# Side-chain changes in a minibinder for a winged helix-turn-helix protein

The target was a winged helix-turn-helix domain-containing protein.

Target sequence: MDSQSEQILKYLQAGNALTPLEALRKFNCLRLGARIYDLRQQGYVINSLIIKDDISGKRYARYSLVSLN

Starting binder sequence: MSNEKKQAKKAHKEFVKYAKKVTKALKKGKEPNPYDVKKRDDAIEQMFSILGKFPKFLALMATIAANGDTTDDELKKLESMVKKYVKKL

A model of the two together, with the target as the first chain:
């Protein structure tokens, strides 16, 4: 797992949700969707919520790690 | 045509293919197939690695990558910039 993926995983593990724009701004990641795909393949349970930005009209995924008790 | 030029054009074609699939799902309010999202993002990385040295191309790709679905206008702009900057490689 590279440094960018480790940063994203730690951010999610801290209970934070993450969008593509935030991943670019915080981690210089142009590939959040691909990183989430890889994490899911490793067994992490990651939820996605499809959000519409009312100003731009754009739709995107907001990802969060599912915490199990 | 150089290998770099071929790879940029191939990545652009792959991007268009999977970006359209991702956008179609998003417009229906559905999570896109994760494979399609991965393929789109892989194509983004490939185009960035080859053409990201051109500031205007970098700016367009960052906007596309940050904003979720990809509009027809953005697809047209991207096609135009790929054609322009591939010639400059």
């Amino acid at each position: 797992m590279d440094s960018q993926s480790e940063q994203i995983l730690k951010y999610l593990q801290a209970g934070n949700a993450l969008t593509p724009l935030e991943a670019l701004r915080k981690f210089n990641c142009l590939r959040l969707g691909a990183r989430i795909y890889d994490l899911r393949q490793q067994g992490y349970v990651i939820n996605s919520l499809i959000i519409k930005d009312d100003i731009s009209g754009k739709r995107y995924a907001r990802y969060s790690l599912v915490s199990l008790n | 045509m150089s290998n770099e030029k071929k790879q940029a054009k191939k990545a652009h074609k792959e991007f268009v293919k999977y970006a359209k699939k991702v956008t179609k799902a998003l417009k229906k309010g559905k999570e896109p197939n994760p494979y399609d999202v991965k393929k789109r993002d892989d194509a983004i990385e490939q185009m960035f690695s080859i053409l990201g040295k051109f500031p205007k191309f970098l700016a367009l790709m960052a906007t596309i990558a940050a904003n979720g679905d990809t509009t027809d206008d953005e697809l047209k702009k991207l096609e135009s910039m790929v054609k322009k900057y591939v010639k400059k490689l």

All structures and binding outcomes here were predicted by computation, and none was measured.

## Round 1: Positions 29 and 41

The starting binder, the first template, received two changes: glycine 29 to glutamate and aspartate 41 to tryptophan. Gly29, in a loop, grazed target Ile50 and Arg59. Asp41, in helix 2, lay against target Arg31 and Ala34 and hydrogen-bonded to the backbone of Gly33 and Ala34.

The variant ranked far lower and could not be placed reliably on the target. Tryptophan probably could not replace aspartate's close backbone bonds, although the loop change may also have hurt.

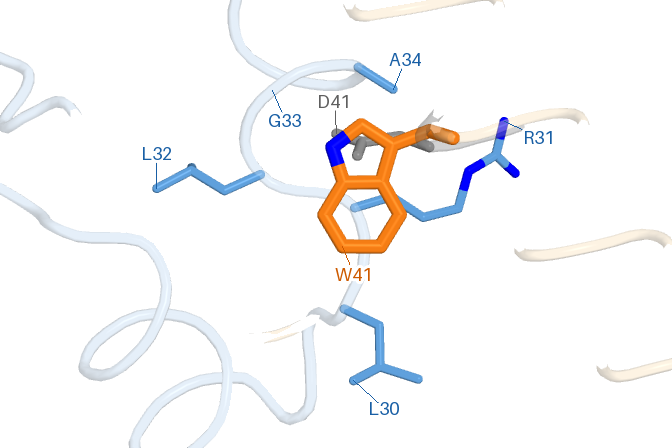
Aspartate 41 to tryptophan near target Arg31, Gly33 and Ala34, with the old side chain gray, the new one orange and target residues blue. Throughout, dashed lines are the polar contacts of just the one model drawn; the description keeps to bonds found in a majority of the models.

## Round 2: Positions 35 and 62

This round changed tyrosine 35 to leucine in helix 2 and alanine 62 to lysine in helix 3. Tyr35 had only brushed target Tyr37, and Ala62 had scarcely reached target Leu24 and Leu30.

The pair scored above the template and replaced it. Leu35 rested on target Tyr37, and Lys62 on target Leu24. Lysine has a long hydrocarbon stem beneath its charge, so either change could have added nonpolar packing.

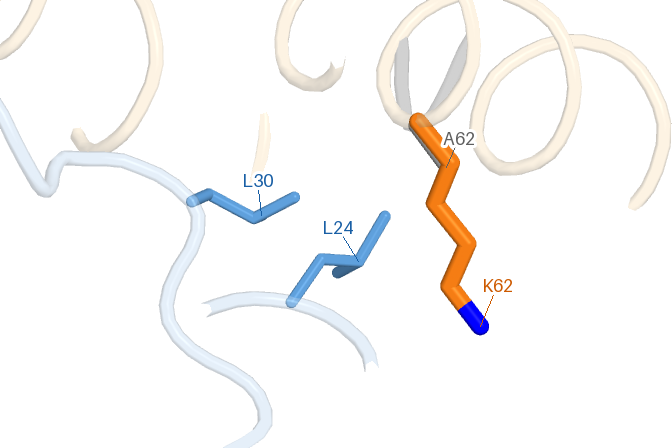
Alanine 62 to lysine beside target Leu24 and Leu30.

## Round 3: Position 69

In the loop after helix 3, the change was aspartate 69 to valine. Asp69 had packed against target Lys58 and Arg59 and formed hydrogen bonds with both.

The ranking hardly moved, and the template stayed. Val69 kept the backbone pairing with target Arg59. Binder Glu74 lost its salt bridge to target Lys58, while binder Asn67 gained a bond to the Arg59 backbone, so losses and gains may have balanced.

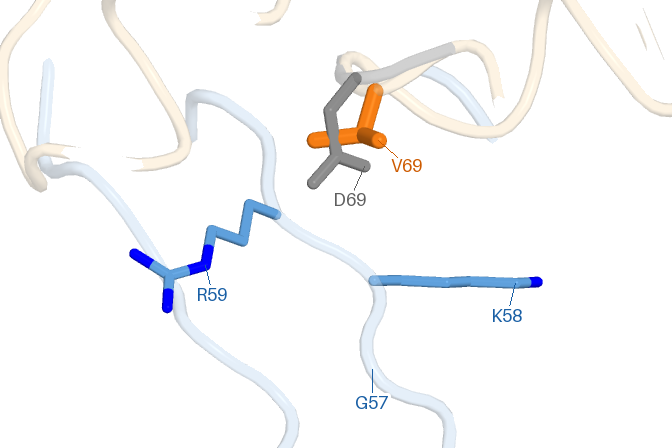
Aspartate 69 to valine beside target Lys58 and Arg59.

## Round 4: Positions 35 and 69

Leucine 35 to lysine was paired with aspartate 69 to glutamate. Leu35 had contacted target Tyr37, and Asp69 target Lys58 and Arg59.

The calculation showed no clear preference, and neither change was kept. Lys35 still lay on target Tyr37, and Glu69 preserved the bonds to the target's Arg59 backbone, although binder Gly68 lost its own. The replacements apparently did much the same work as their predecessors.

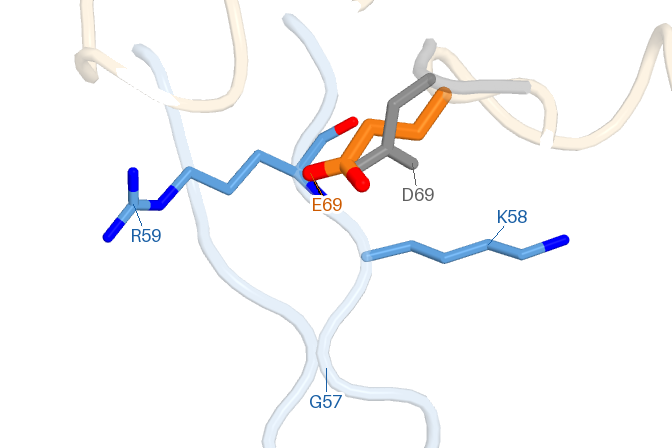
Aspartate 69 to glutamate with target Gly57, Lys58 and Arg59.

## Round 5: Position 65

Helix 3 received one change, alanine 65 to aspartate. The alanine's methyl group had sat against target Leu30.

The modelled interaction got much weaker. Asp65 still met Leu30, while binder Lys62 shifted from target Leu24 to Leu30. A likely cost was pressing a carboxylate against a hydrophobic side chain, which takes away water without supplying a polar partner.

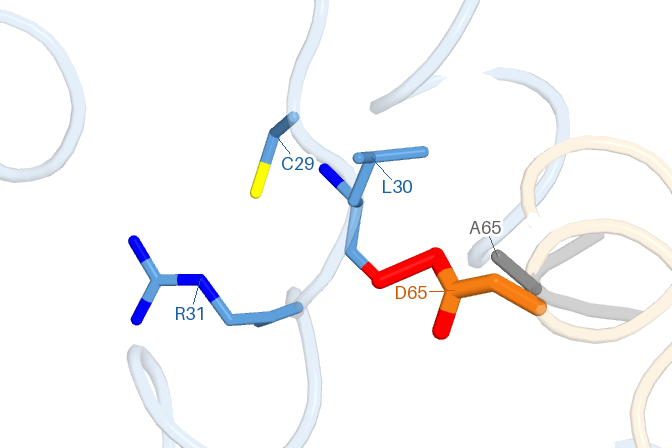
Alanine 65 to aspartate near target Cys29, Leu30 and Arg31.

## Round 6: Positions 45 and 48

Both changes lay in helix 2: glutamate 45 to leucine and phenylalanine 48 to histidine. Glu45 had formed a salt bridge with target Arg31, and Phe48 had leaned on target Leu30.

The variant scored about level with the template, which was retained. Leu45 touched Arg31 without a salt bridge, and His48 maintained the Leu30 contact. This suggested that packing mattered more than charge at position 45.

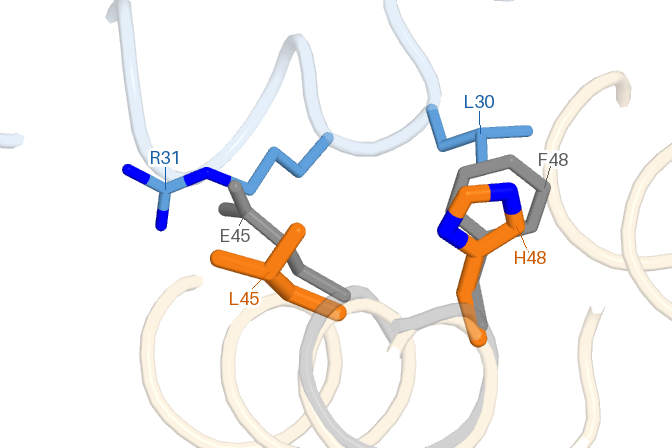
Glutamate 45 to leucine and phenylalanine 48 to histidine beside target Leu30 and Arg31.

## Round 7: Positions 30 and 66

Lysine 30 to glutamate came with alanine 66 to glutamate. Lys30, in a loop, had skimmed target Ile50, while Ala66, in helix 3, had rested on target Leu21.

The calculation disfavored the pair. Glu30 remained peripheral, and Glu66 reached target Leu21 and Leu24. Placing a charge against leucines may have outweighed the added contact, but the two changes were not tested separately.

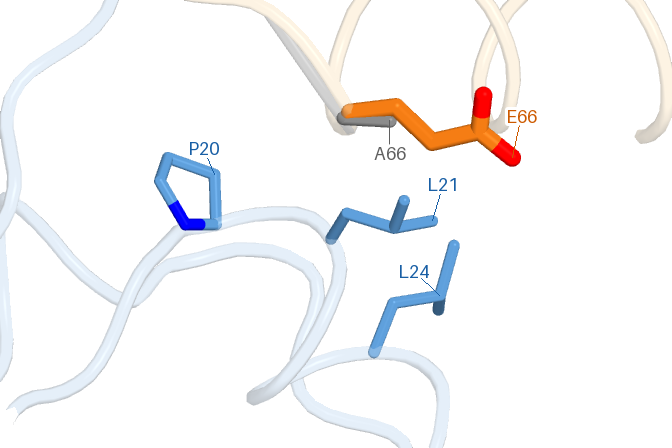
Alanine 66 to glutamate near target Pro20, Leu21 and Leu24.

## Round 8: Positions 29 and 68

Two loop residues changed, glycine 29 to valine and glycine 68 to leucine. Gly29 had no consistent partner in this template, whereas the Gly68 backbone hydrogen-bonded to that of target Arg59.

The design scored far below the template, and no dependable binding arrangement emerged. Glycine permits turns that branched residues resist, so either loop might have been strained, but there were no contacts from which to judge.

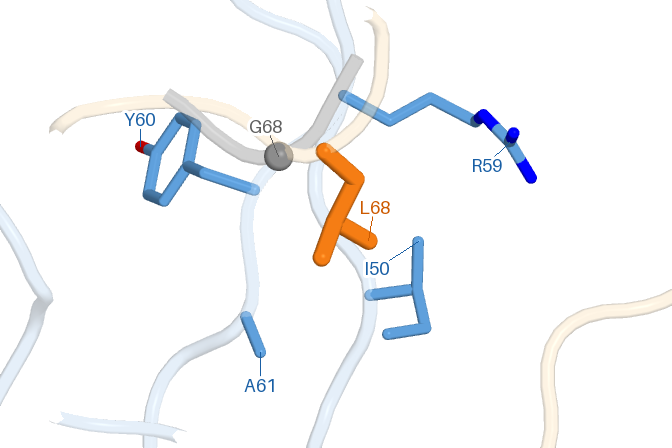
Glycine 68 to leucine near target Ile50, Arg59, Tyr60 and Ala61.

## Round 9: Positions 68 and 69

Glycine 68 to glutamine was combined with aspartate 69 to glutamate. Both old residues had bonded to the backbone of target Arg59, and Asp69 had also engaged target Lys58.

The modelled interaction got much stronger, and this variant became the template. Gln68 packed against target Pro20 and Tyr60 and hydrogen-bonded to Tyr63 and the Ala61 backbone. Glu69 added a salt bridge to target Arg59.

Glutamine's reach and polar tip seemed well suited to this target strand. Glu69 had brought no evident gain in round 4, so the benefit probably came from Gln68 or from the two acting together.

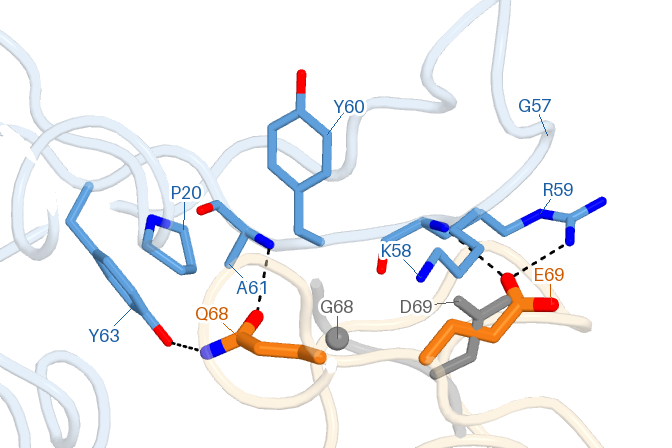
Glycine 68 to glutamine and aspartate 69 to glutamate among target Pro20, Arg59, Tyr60, Ala61 and Tyr63.

## Round 10: Position 65

The next change was alanine 65 to tryptophan, where helix 3 met target Leu30.

It was expected to hurt considerably. Trp65 touched target Leu30 and Arg31, but binder Asp41 lost its packing against target Gly33 and Ala34, and binder Lys62 left target Leu24. The large ring probably wedged neighboring contacts apart. Together with round 5, this pointed to a site for a small, nonpolar residue.

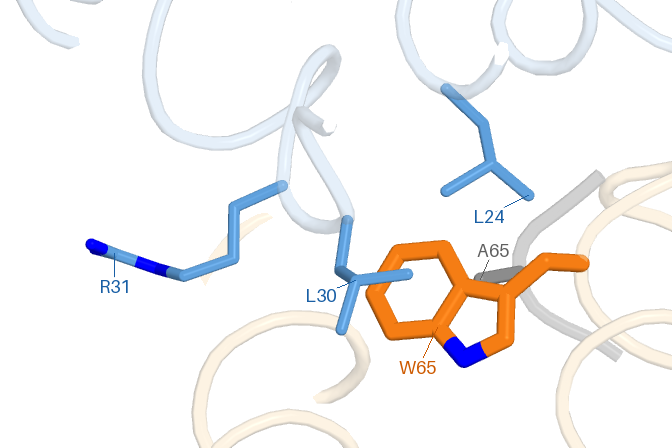
Alanine 65 to tryptophan with target Leu24, Leu30 and Arg31.

## Round 11: Positions 27 and 31

Lysine 27 to tyrosine in helix 1 accompanied glutamate 31 to isoleucine in the following loop. Lys27 had made marginal contact with target Arg59. Glu31 had formed a salt bridge with target Arg40 and a hydrogen bond with Ser48.

The variant ranked lower. Tyr27 stayed at the margin, and Ile31 lay against target Ser48 and Ile50. Losing glutamate's polar bonds was the likelier cause, though neither change was isolated.

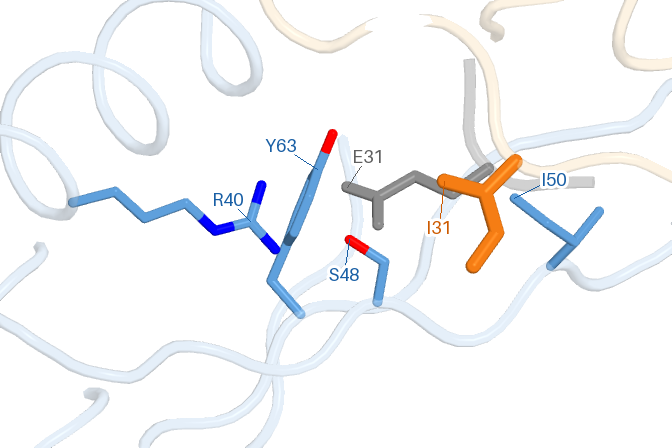
Glutamate 31 to isoleucine near target Arg40, Ser48 and Ile50.

## Round 12: Positions 38 and 69

This round changed lysine 38 to glutamate and glutamate 69 to leucine. Lys38, in helix 2, had lain across target Ala34 and Tyr37 and formed a salt bridge with Asp38. Glu69 had formed one with target Arg59.

The combination was strongly disfavored by the calculation. Both bridges vanished, and Glu38 brought a negative charge close to target Asp38. Much of the packing survived, so poorer charge matching probably explained the drop.

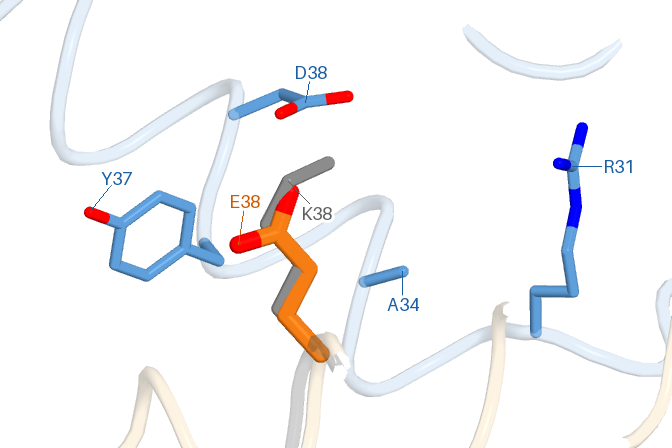
Lysine 38 to glutamate among target Arg31, Ala34, Tyr37 and Asp38.

## Round 13: Positions 66 and 68

Alanine 66 to arginine was tried with glutamine 68 to tryptophan. Ala66 had packed against target Leu21 and bonded to its backbone. Gln68 had engaged target Pro20, Tyr60, Ala61 and Tyr63.

The result ranked far below the template. Arg66 still touched Leu21 but lost the backbone bond. Trp68 covered target Tyr60, Ala61 and Tyr63 without reproducing glutamine's side-chain hydrogen bonds. Added bulk seemed a poor exchange for well-placed bonds at one or both positions.

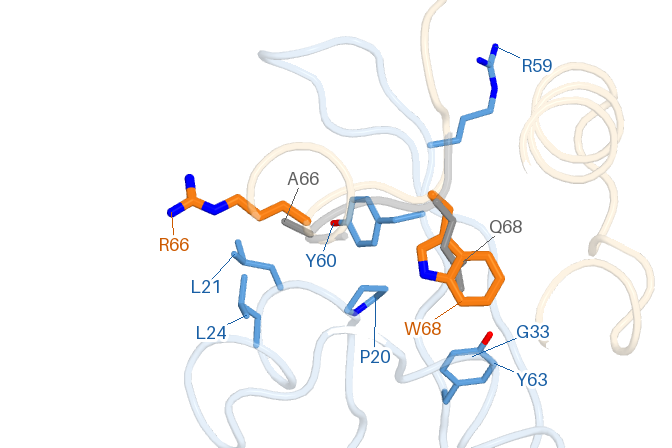
Alanine 66 to arginine and glutamine 68 to tryptophan near target Pro20, Leu21, Tyr60 and Tyr63.

## Round 14: Position 69

Glutamate 69 to tyrosine was tested alone. Glu69 had contacted target Lys58 and held Arg59 through hydrogen bonds and a salt bridge.

The modelled interaction weakened. Tyr69 kept the packing and backbone pairing with Arg59 but lost the side-chain bonds and the Lys58 contact. The salt bridge may have been the key loss, since valine had been tolerated in place of Asp69, which made no such bridge.

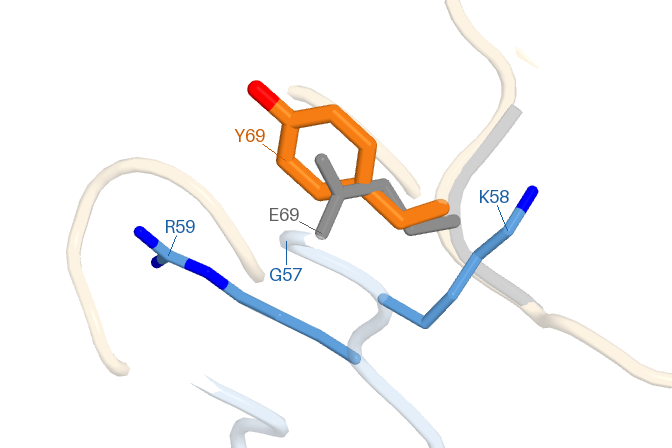
Glutamate 69 to tyrosine beside target Lys58 and Arg59.

## Round 15: Position 67

In the same loop, the change was asparagine 67 to tyrosine. Asn67 had rested only against target Lys58.

The calculation favored this variant, making it the new template. Tyr67 spanned target Asp53, Lys58 and Tyr60, and binder Gln68 gained a backbone hydrogen bond with target Arg59. The broad ring probably covered surface that asparagine could not reach.

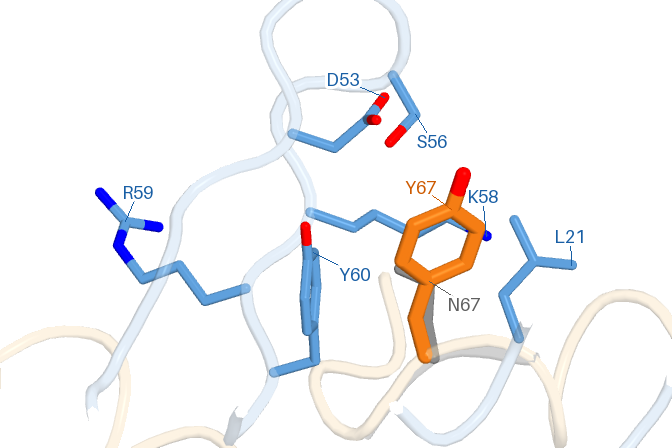
Asparagine 67 to tyrosine among target Asp53, Lys58 and Tyr60.

## Round 16: Positions 48 and 67

Phenylalanine 48 to tyrosine was paired with tyrosine 67 to asparagine. Phe48 had touched target Leu30, and Tyr67 target Asp53, Lys58 and Tyr60.

The pair scored below the template. Tyr48 kept the Leu30 contact, whereas Asn67 reached only Lys58. This mirrored round 15 and suggested that the missing ring at position 67 was responsible, leaving Tyr48's own effect unresolved.

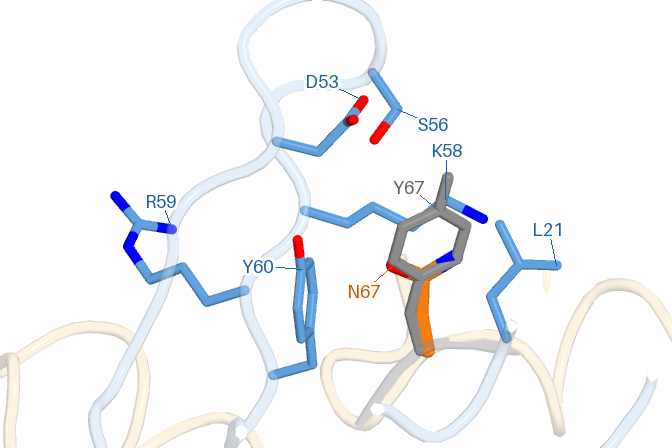
Tyrosine 67 to asparagine among target Asp53, Lys58 and Tyr60.

## Round 17: Positions 26 and 65

Leucine 26 to glutamine came with alanine 65 to tryptophan. Leu26, in helix 1, had nestled against target Ile50, Arg59 and Tyr60, and Ala65 against target Leu30.

Together they were expected to hurt greatly. Gln26 retained only Arg59, while Trp65 met target Leu24 and Leu30, and binder Lys62 again lost Leu24. Tryptophan alone had been costly in round 10, so the further cost of losing leucine's hydrophobic packing remained uncertain.

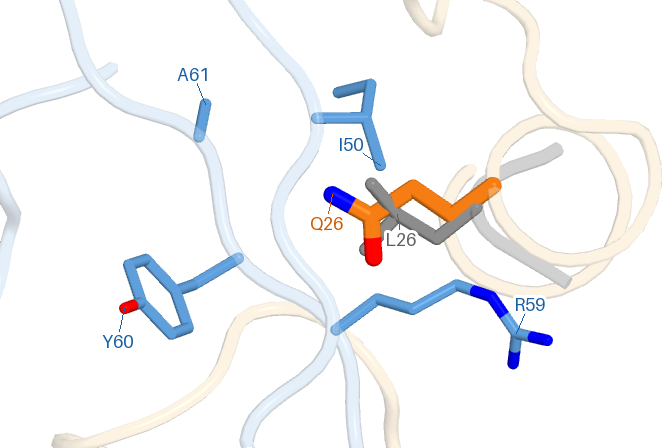
Leucine 26 to glutamine near target Ile50, Arg59 and Tyr60.

## Round 18: Position 35

Changing leucine 35 to tyrosine restored the starting residue where Leu35 had contacted target Tyr37.

The ranking was essentially unchanged, and the template kept leucine. Tyr35 also packed against Tyr37, so this position appeared permissive. By inference, Lys62 had supplied most of the gain in round 2, although the template had since changed.

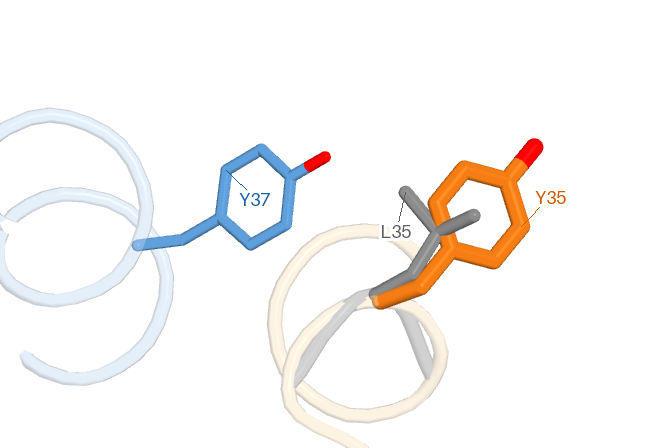
Leucine 35 to tyrosine beside target Tyr37.

## The resulting design and the target's preferences

The best design was the template from round 15, which ranked far higher than the start and had a confidently predicted interface. It carried Leu35, Lys62, Tyr67, Gln68 and Glu69 as its changes.

Final binder sequence: MSNEKKQAKKAHKEFVKYAKKVTKALKKGKEPNPLDVKKRDDAIEQMFSILGKFPKFLALMKTIAAYQETTDDELKKLESMVKKYVKKL

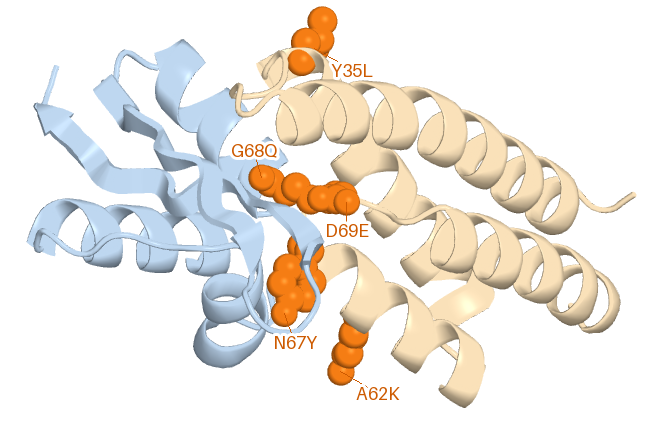
The whole final complex, with the target pale blue, the binder pale orange and side chains that differ from the start as orange spheres.

The predictions favored a binder loop fitted along the target's Lys58 to Tyr63 strand: an aromatic ring at 67, a hydrogen-bonding glutamine at 68 and a glutamate at 69 facing target Arg59. Hydrophobic binder Leu26 packed against the same strand.

Along the target's helices, the favored designs paired binder Glu31, Lys38 and Asp42 with target Arg40, Asp38 and Arg31, respectively, and kept binder Asp41 bonded to the target backbone. They met the target's leucines with small alanines at 65 and 66 and a long lysine stem at 62. Binder positions 35, 45 and 48 tolerated some variation.

The calculation disfavored an acidic or bulky residue at 65. It also disfavored paired changes that put charge at 66, placed large hydrophobic residues at 41 or 68, replaced Gly29, or broke the salt bridges at 31 and 38, although the individual costs were not separated.